Tuning a nanobody against Csm2

The target was Csm2 from Eubacteriales, a small subunit of type III-A CRISPR interference complexes. The site was a mostly helical surface with aliphatic, aromatic and charged side chains. All structures and binding outcomes here came from computation, and none was measured.

Target sequence: MILTNENYLKEAEKVIDNLCKDKRTGKQLYAPKITTTKLRKILSMVSEIYSDASRLREEKLDTEMKSRLQYLKLHIIYEEGREAVVKEFVEESKLTAALDEVKDSKSQLINFCHYVEALVAYRKFKGNDK

Starting nanobody (VHH): QVQLVESGGGLVRTGGSLRLSCAASGSGLGLVLTKWYRQAPGLQREWIATILTGGSIKYASSVEGRFTGSRENEETVYLYLNNLEPEDTAVYYCEVEIPLRGRSYWGQGTQVTVSS

A model of the two together, with the target as the first chain:
Amino acid sequence: MILTNENYLKEAEKVIDNLCKDKRTGKQLYAPKITTTKLRKILSMVSEIYSDASRLREEKLDTEMKSRLQYLKLHIIYEEGREAVVKEFVEESKLTAALDEVKDSKSQLINFCHYVEALVAYRKFKGNDK
Amino acid sequence: QVQLVESGGGLVRTGGSLRLSCAASGSGLGLVLTKWYRQAPGLQREWIATILTGGSIKYASSVEGRFTGSRENEETVYLYLNNLEPEDTAVYYCEVEIPLRGRSYWGQGTQVTVSS
Repeated sequence: MILTNENYLKEAEKVIDNLCKDKRTGKQLYAPKITTTKLRKILSMVSEIYSDASRLREEKLDTEMKSRLQYLKLHIIYEEGREAVVKEFVEESKLTAALDEVKDSKSQLINFCHYVEALVAYRKFKGNDK
Repeated sequence: QVQLVESGGGLVRTGGSLRLSCAASGSGLGLVLTKWYRQAPGLQREWIATILTGGSIKYASSVEGRFTGSRENEETVYLYLNNLEPEDTAVYYCEVEIPLRGRSYWGQGTQVTVSS
């Protein structure tokens, strides 16, 4: 999935709205099952990456940053395997596909971080975020 | 570093209107949740509205239809209080939450007093 500085908000809103529906039953949920507490480690890693990426002057990401992105991907895959609600969130958001499209582009990394921020913001907006 | 300043409180008569503002420090805060709360003497703090950057807004049922939130710009959110009643008397607070950091900032509050 390719994110732009123009689409990440709309994509995030769509994802969160879709997570307000139980896929098994079709029932409308008051709020998504996923919580920011269950995403805490992923969000912490993204927050650090976003902060560091915002200070980079070069558009091409260096080996250190690309290594951090691979470690983030590994952790997302680990959490998917541990928690069914995290798996549902990652699949609906296409989070790993969005991360893969960053490649070595700083601007794409910033777009990815904005997308994650938007996902969290819309999740919190729905309420009942334990 | 984020600093919040609420303003716009005051004394008004029943049926009157006020505009509260919540001004956050610095441009470039990005996507935030701005929440309004109020606390009357002797009562627990009550949530009244949440405003997401980009314009999504929701209200507590106690104020829906009378209070309207809006985002003026990157730094400033307004809460318009209409048809005020004595029961609306409280200190009004804004909270700005930055989603990725899980960190919230609070203002000092602004007093709203509604006389009969």

Numbering is sequential along each chain, with no antibody scheme. At the start, the binder's CDR1 put Leu31 against target Leu9, Glu117, Ala118 and Ala121, and Leu33 against target Lys124 and Phe125. CDR2 gathered around that phenylalanine, while CDR3 reached from target Lys124 across to Leu43 and Ser47. Each round was compared with the parent sequence, meaning the best design up to then.

1. Per the model, p.Leu52Asn probably impaired recognition of the target. In CDR2, Asn52 still touched target Tyr122 and Phe125, but binder Leu31 lost contact with target Ala121. A polar amide presumably suited those aromatic rings less well than leucine, which stayed.

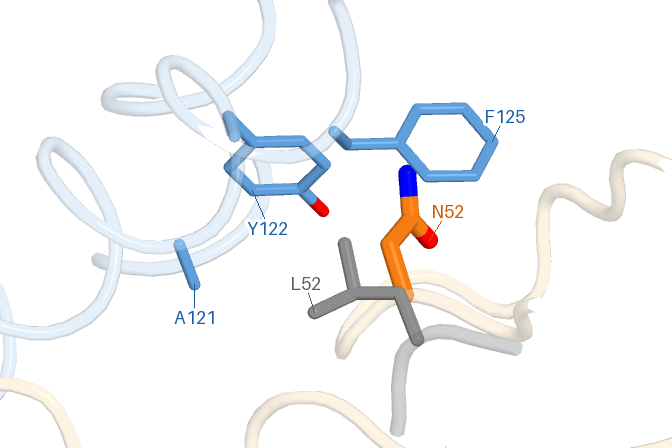
Binder p.Leu52Asn beside target Ala121, Tyr122 and Phe125, with the old side chain gray, the new one orange and target residues blue. These views use one predicted model apiece and draw its polar contacts as dashes; the text follows the consensus of the predictions, so the two can differ.

2. The binder with p.Pro99Ile was predicted to outbind the parent sequence. This CDR3 residue kept its contacts with target Glu117, Val120 and Ala121 and added Lys124. Binder Leu31 and Leu100 gained backbone hydrogen bonds to target Glu117 and Ser47, respectively, and binder Leu52 reached target Ala121. Isoleucine may have filled the space better while freeing the backbone from proline's ring. The mutation was carried forward.

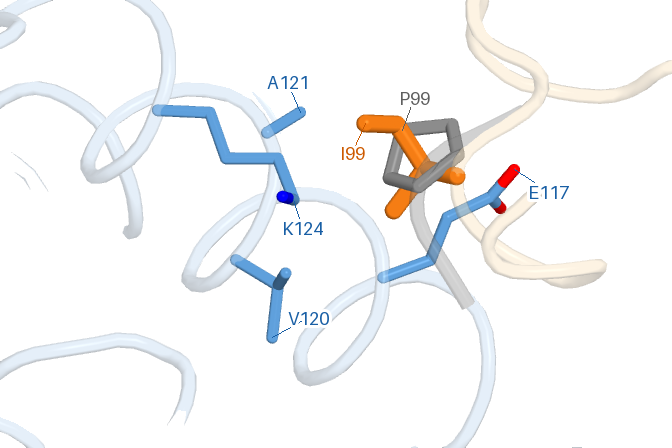
Binder p.Pro99Ile with target Glu117, Val120, Ala121 and Lys124.

3. If tested, p.Ser56Asn plus p.Lys58Arg would be expected to come out about level with the parent sequence. In CDR2, Asn56 added a hydrogen bond to target Glu13, while Arg58 kept lysine's bond to the backbone of target Phe125 but lost the one to Lys126. Gain and loss may have cancelled, and neither mutation was kept.

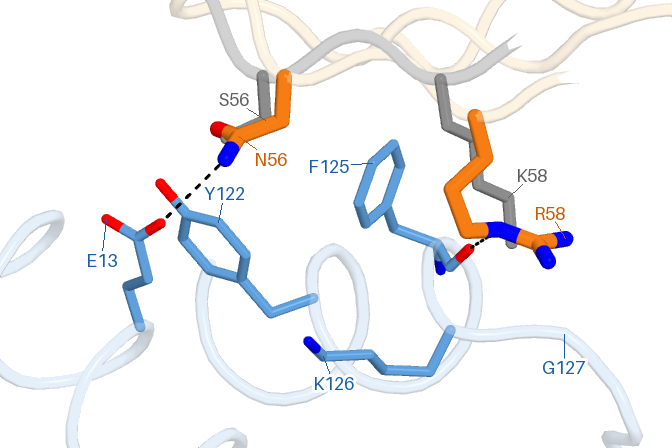
Binder p.Ser56Asn and p.Lys58Arg near target Glu13, Phe125 and Lys126.

4. The p.Leu52Gln variant was predicted to bind far less avidly than the parent sequence. Leucine had rested against target Ala121, Tyr122 and Phe125, whereas glutamine only grazed Ala121. The nanobody shifted, and its Leu31 lost both the backbone hydrogen bond to target Glu117 and contact with Ala121. The damage thus spread beyond CDR2, and the mutation was dropped.

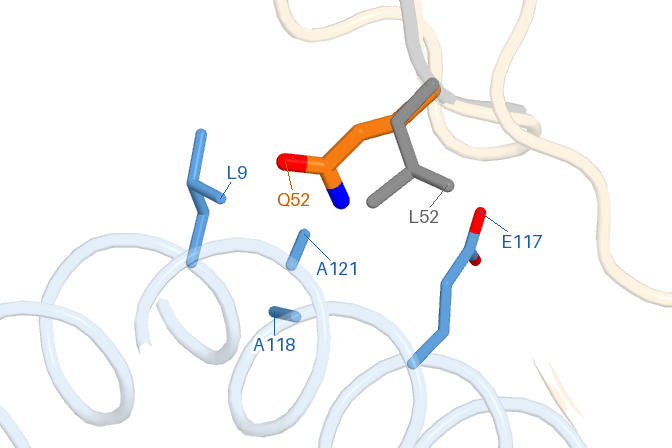
Binder p.Leu52Gln, with the parent overlaid on the variant's pose, near target Leu9, Glu117, Ala118 and Ala121.

5. I'd call p.Gly102Leu neutral for predicted binding. Glycine at this CDR3 position had made no consistent contact. Leucine reached target Leu43 and Ser47, and binder Ile99 also picked up target Leu43. The extra contact brought no clear benefit, so the parent sequence stood.

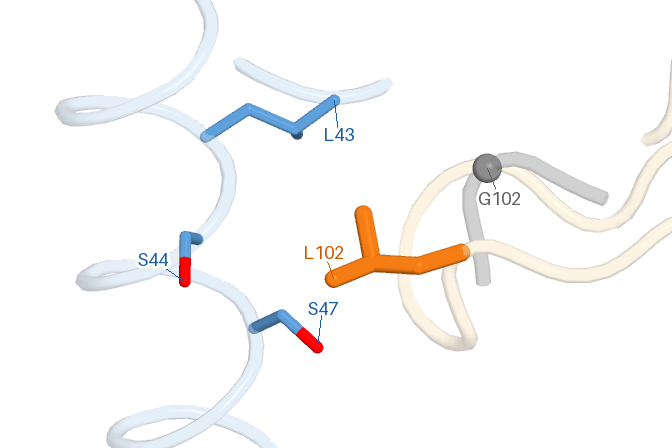
Binder p.Gly102Leu beside target Leu43, Ser44 and Ser47.

6. With p.Leu33Ile and p.Ser56Thr assessed together, the binder fell far below the parent sequence in predicted binding. Its residue 33 traded target Phe125 for Ala121, while Thr56 stayed against that ring. Binder Leu31 lost target Leu9 and Ala121, and binder Lys58 lost its hydrogen bond to the backbone of target Lys126. Both new side chains branch close to the backbone, which may have disturbed the fit, but neither could be blamed alone. Both were discarded.

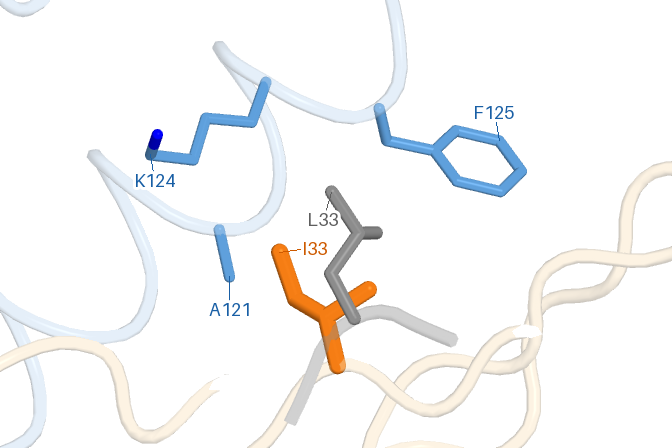
Binder p.Leu33Ile with target Ala121, Lys124 and Phe125.

7. Per the model, combining p.Ile57Val, p.Glu97Asp and p.Gly102Leu probably enhanced recognition. In CDR2, residue 57 only brushed target Phe125 before and after. In CDR3, the shorter Asp97 preserved the salt bridge to target Lys124, and Leu102 met target Leu43 and Ser44. Binder Leu52 lost target Ala121. Since p.Gly102Leu alone had been neutral, the gain likely needed at least one companion mutation, though the contacts did not show why. All three were carried forward.

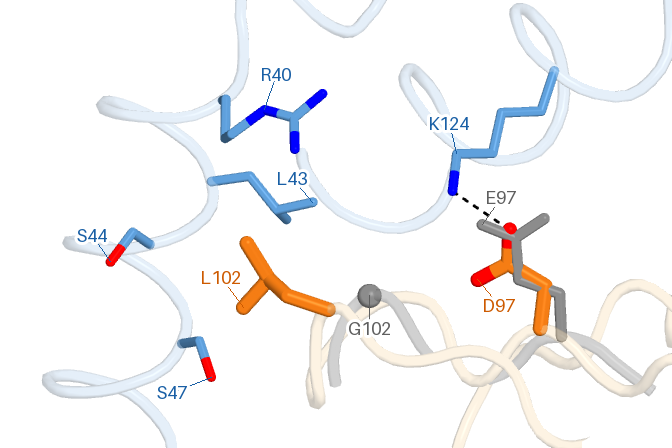
Binder p.Glu97Asp and p.Gly102Leu near target Leu43, Ser44, Ser47 and Lys124.

8. The binder with p.Leu100Pro was predicted to underperform the parent sequence by a wide margin. In CDR3, Leu100 had touched target Ser47, Tyr50 and Glu117, with a backbone hydrogen bond to Ser47. The variant could not be placed reliably on the target and was dropped. Proline lacks a backbone NH and restricts loop shape, either of which could have been responsible.

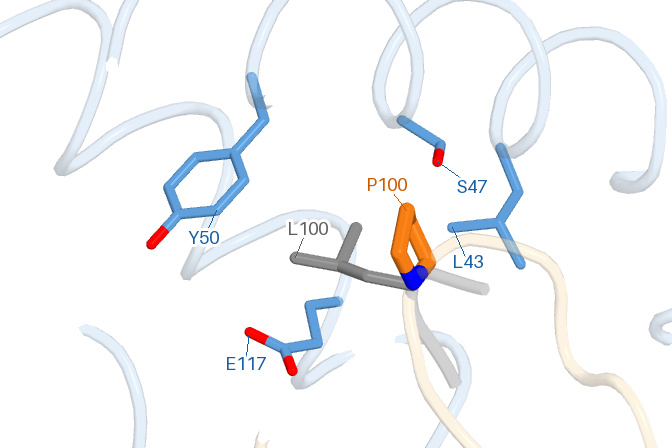
Binder p.Leu100Pro, overlaid on the parent's pose, with target Leu43, Ser47, Tyr50 and Glu117.

9. The variant with p.Val32Gly and p.Leu52Val was expected to bind more avidly than the parent sequence. Binder Val52 held target Tyr122 and Phe125 and regained Ala121. In CDR1, Gly32 grazed that alanine, where valine had made no steady contact. Binder Leu31 exchanged target Ala118 and Ala121 for Tyr8 and His114, and binder Thr53 reached target Leu9. Glycine may have let CDR1 resettle, but the mutations were not separated. Both were kept.

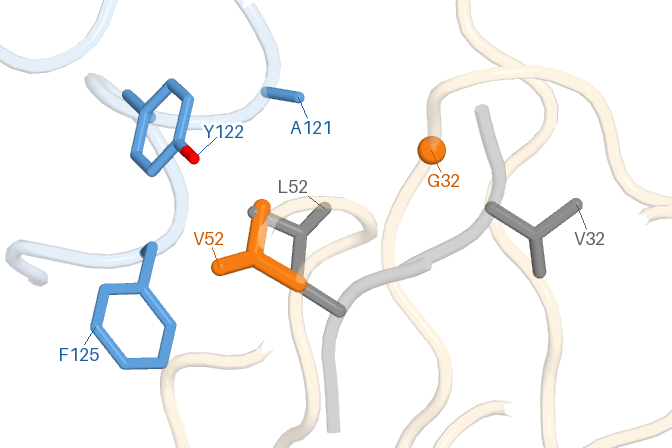
Binder p.Val32Gly and p.Leu52Val beside target Ala121, Tyr122 and Phe125.

10. I'd call the combination of p.Leu31Met, p.Leu33Asn and p.Val52Leu a heavy loser for predicted binding. No dependable pose emerged, and the set was rejected. The old side chains had covered target Tyr8, Leu9, His114, Glu117, Ala121, Tyr122, Lys124 and Phe125. Leucine had served at binder position 52 earlier, so I suspected the CDR1 mutations, particularly the polar Asn33, without being able to isolate them.

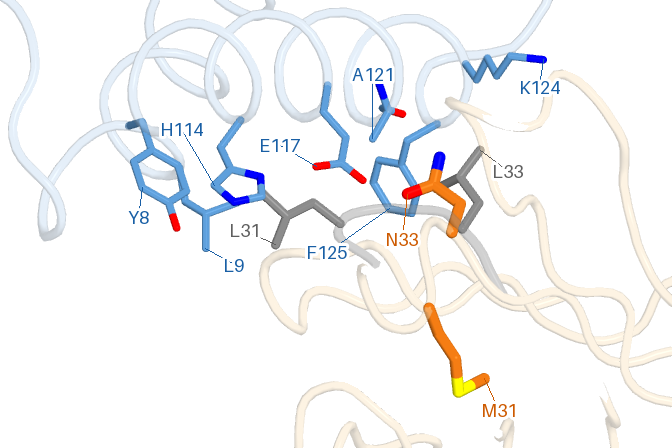
Binder p.Leu31Met and p.Leu33Asn, overlaid on the parent's pose, near target Tyr8, Leu9, Glu117, Lys124 and Phe125.

11. If tested, p.Leu102Tyr would be expected to come out behind the parent sequence. Leucine had lain against target Leu43 and Ser47. Tyrosine touched target Leu43 and Ser44 and hydrogen-bonded to the backbone of Arg40 and Ser44, while binder Gly54 gained a backbone hydrogen bond to target Tyr122. The contacts did not explain the decline, although accommodating a bulky, partly polar ring may have carried a cost. Leucine stayed.

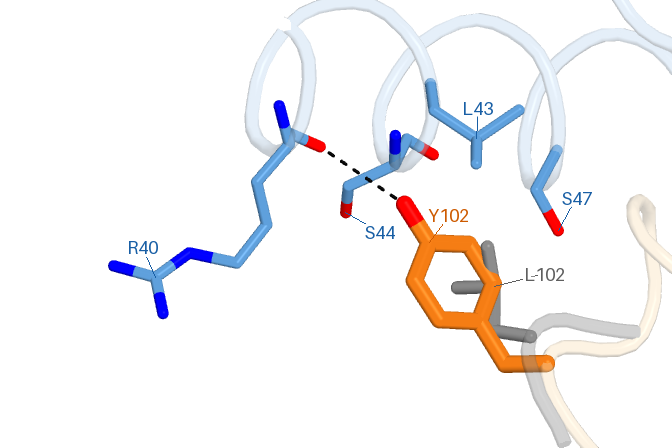
Binder p.Leu102Tyr with target Arg40, Leu43, Ser44 and Ser47.

12. When p.Leu100Ile was assessed, the modelled binder performed like the parent sequence. Isoleucine kept target Tyr50, Glu117 and the backbone hydrogen bond to Ser47. It gave up target Cys113, but added packing against Val46 and Ser47 and a backbone hydrogen bond to Glu117. Either aliphatic shape apparently fitted, and the parent sequence was retained.

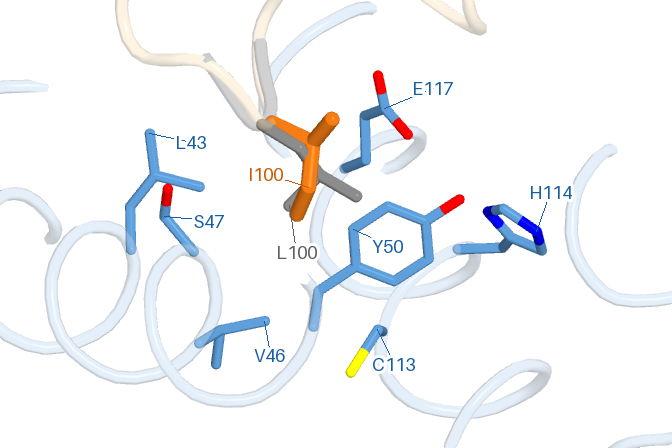
Binder p.Leu100Ile among target Val46, Ser47, Tyr50, Cys113 and Glu117.

13. Per the model, p.Val52Asn, p.Gly54Asp and p.Arg101Gln together probably left recognition intact. Binder Asn52 retained only target Phe125, and binder Leu31 and Ile99 lost target Leu9 and Lys124, respectively. In CDR2, Asp54 packed against and hydrogen-bonded to target Tyr122, which glycine had only skimmed, but sat near the like charge of target Glu13. In CDR3, Gln101 brushed target Ser47, where arginine had no steady contact. The Asp54 contacts may have offset the losses. None was kept.

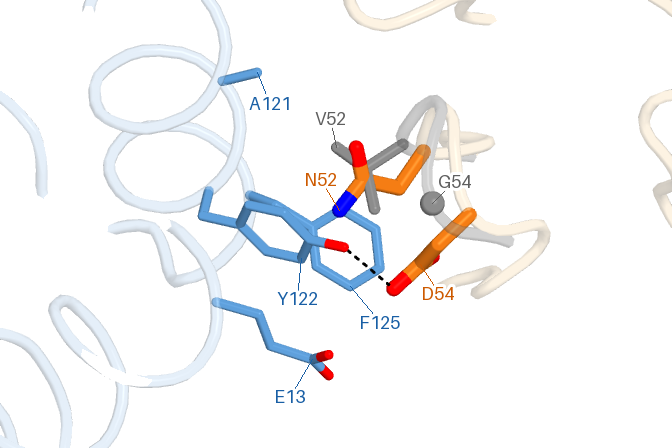
Binder p.Val52Asn and p.Gly54Asp near target Glu13, Ala121, Tyr122 and Phe125.

14. The binder with p.Leu102Ile roughly matched the parent sequence in predicted binding. Isoleucine kept target Leu43 and Ser47 and added Ser44, while binder Leu31 lost target Leu9. It looked like an even trade between similar side chains and was not adopted.

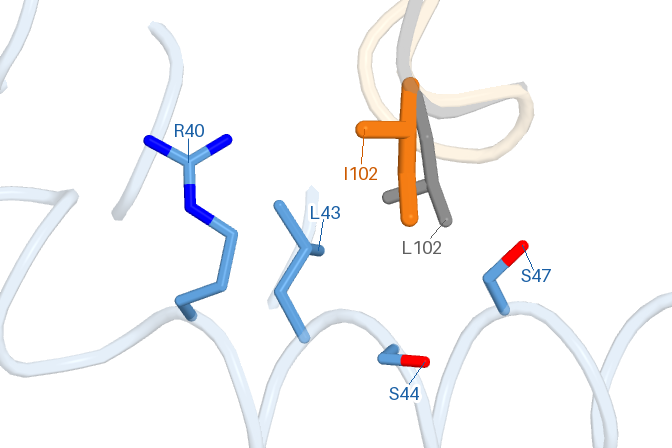
Binder p.Leu102Ile beside target Arg40, Leu43, Ser44 and Ser47.

15. If tested, p.Leu100Phe would be expected to finish about level with the parent sequence. Phenylalanine preserved leucine's contacts and also lay against target Leu43, Val46 and Ser47. Binder Leu31 gained target Ala118, but binder Leu102 lost target Ser47. The ring may partly have taken over surface its neighbour already covered, and leucine was retained.

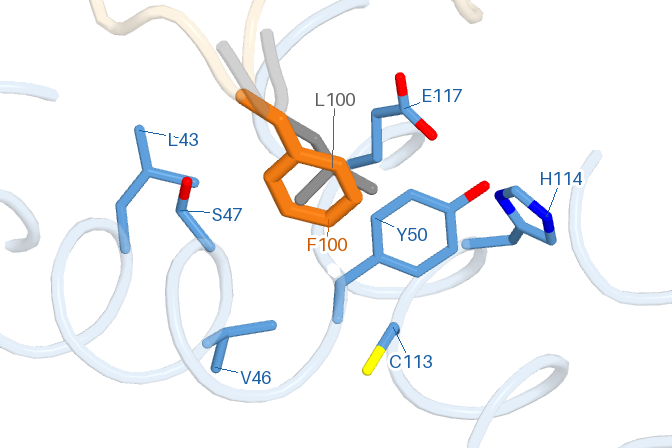
Binder p.Leu100Phe among target Leu43, Val46, Ser47, Tyr50, Cys113 and Glu117.

16. The p.Ile99Ser variant was predicted to bind less avidly than the parent sequence. Serine hydrogen-bonded to the backbone of target Glu117 and Ala121 but gave up packing against Leu43, Ala121 and Lys124. Binder Leu100 gained target Leu43 and Ser47, while binder Leu31 lost target Tyr8, Leu9 and its backbone hydrogen bond to Glu117. New polar bonds apparently could not replace hydrophobic bulk, so isoleucine stayed.

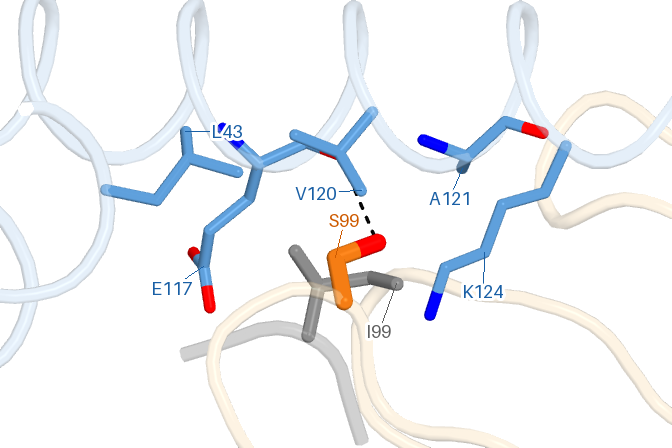
Binder p.Ile99Ser with target Leu43, Glu117, Val120, Ala121 and Lys124.

The best design came from round 9 and carried p.Val32Gly, p.Leu52Val, p.Ile57Val, p.Glu97Asp, p.Pro99Ile and p.Gly102Leu. Its predicted binding was far better than that of the start, and its interface was modelled with confidence.

Final sequence: QVQLVESGGGLVRTGGSLRLSCAASGSGLGLGLTKWYRQAPGLQREWIATIVTGGSVKYASSVEGRFTGSRENEETVYLYLNNLEPEDTAVYYCEVDIILRLRSYWGQGTQVTVSS

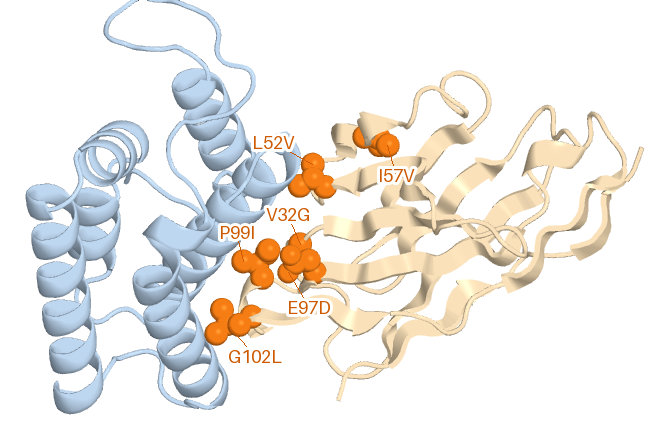
The final complex, with the target pale blue, the binder pale orange and side chains that differ from the start as orange spheres.

For this target, the predictions favored an aliphatic core. The clearest case was binder Ile99, against target Leu43, Glu117, Val120, Ala121 and Lys124. Binder Leu31 covered target Tyr8, Leu9 and His114, while binder Leu33, Thr50 and Val52 gathered around target Phe125. Polar links completed the interface: binder Asp97 to target Lys124, Ser56 to target Glu13, Lys58 to the target backbone, and backbone hydrogen bonds from Leu31 and Leu100 to target Glu117 and Ser47. Binder position 100 accepted leucine, isoleucine or phenylalanine, and 102 accepted leucine or isoleucine.

The predictions disfavored proline or serine at binder position 99, proline at 100 and tyrosine at 102. Amides at 52 fared poorly alone, though asparagine was tolerated in one combination. Both sets that replaced Leu33 did much worse, so keeping it looked prudent. Overall, the predictions favored preserving hydrophobic fit over trading it for extra hydrogen bonds.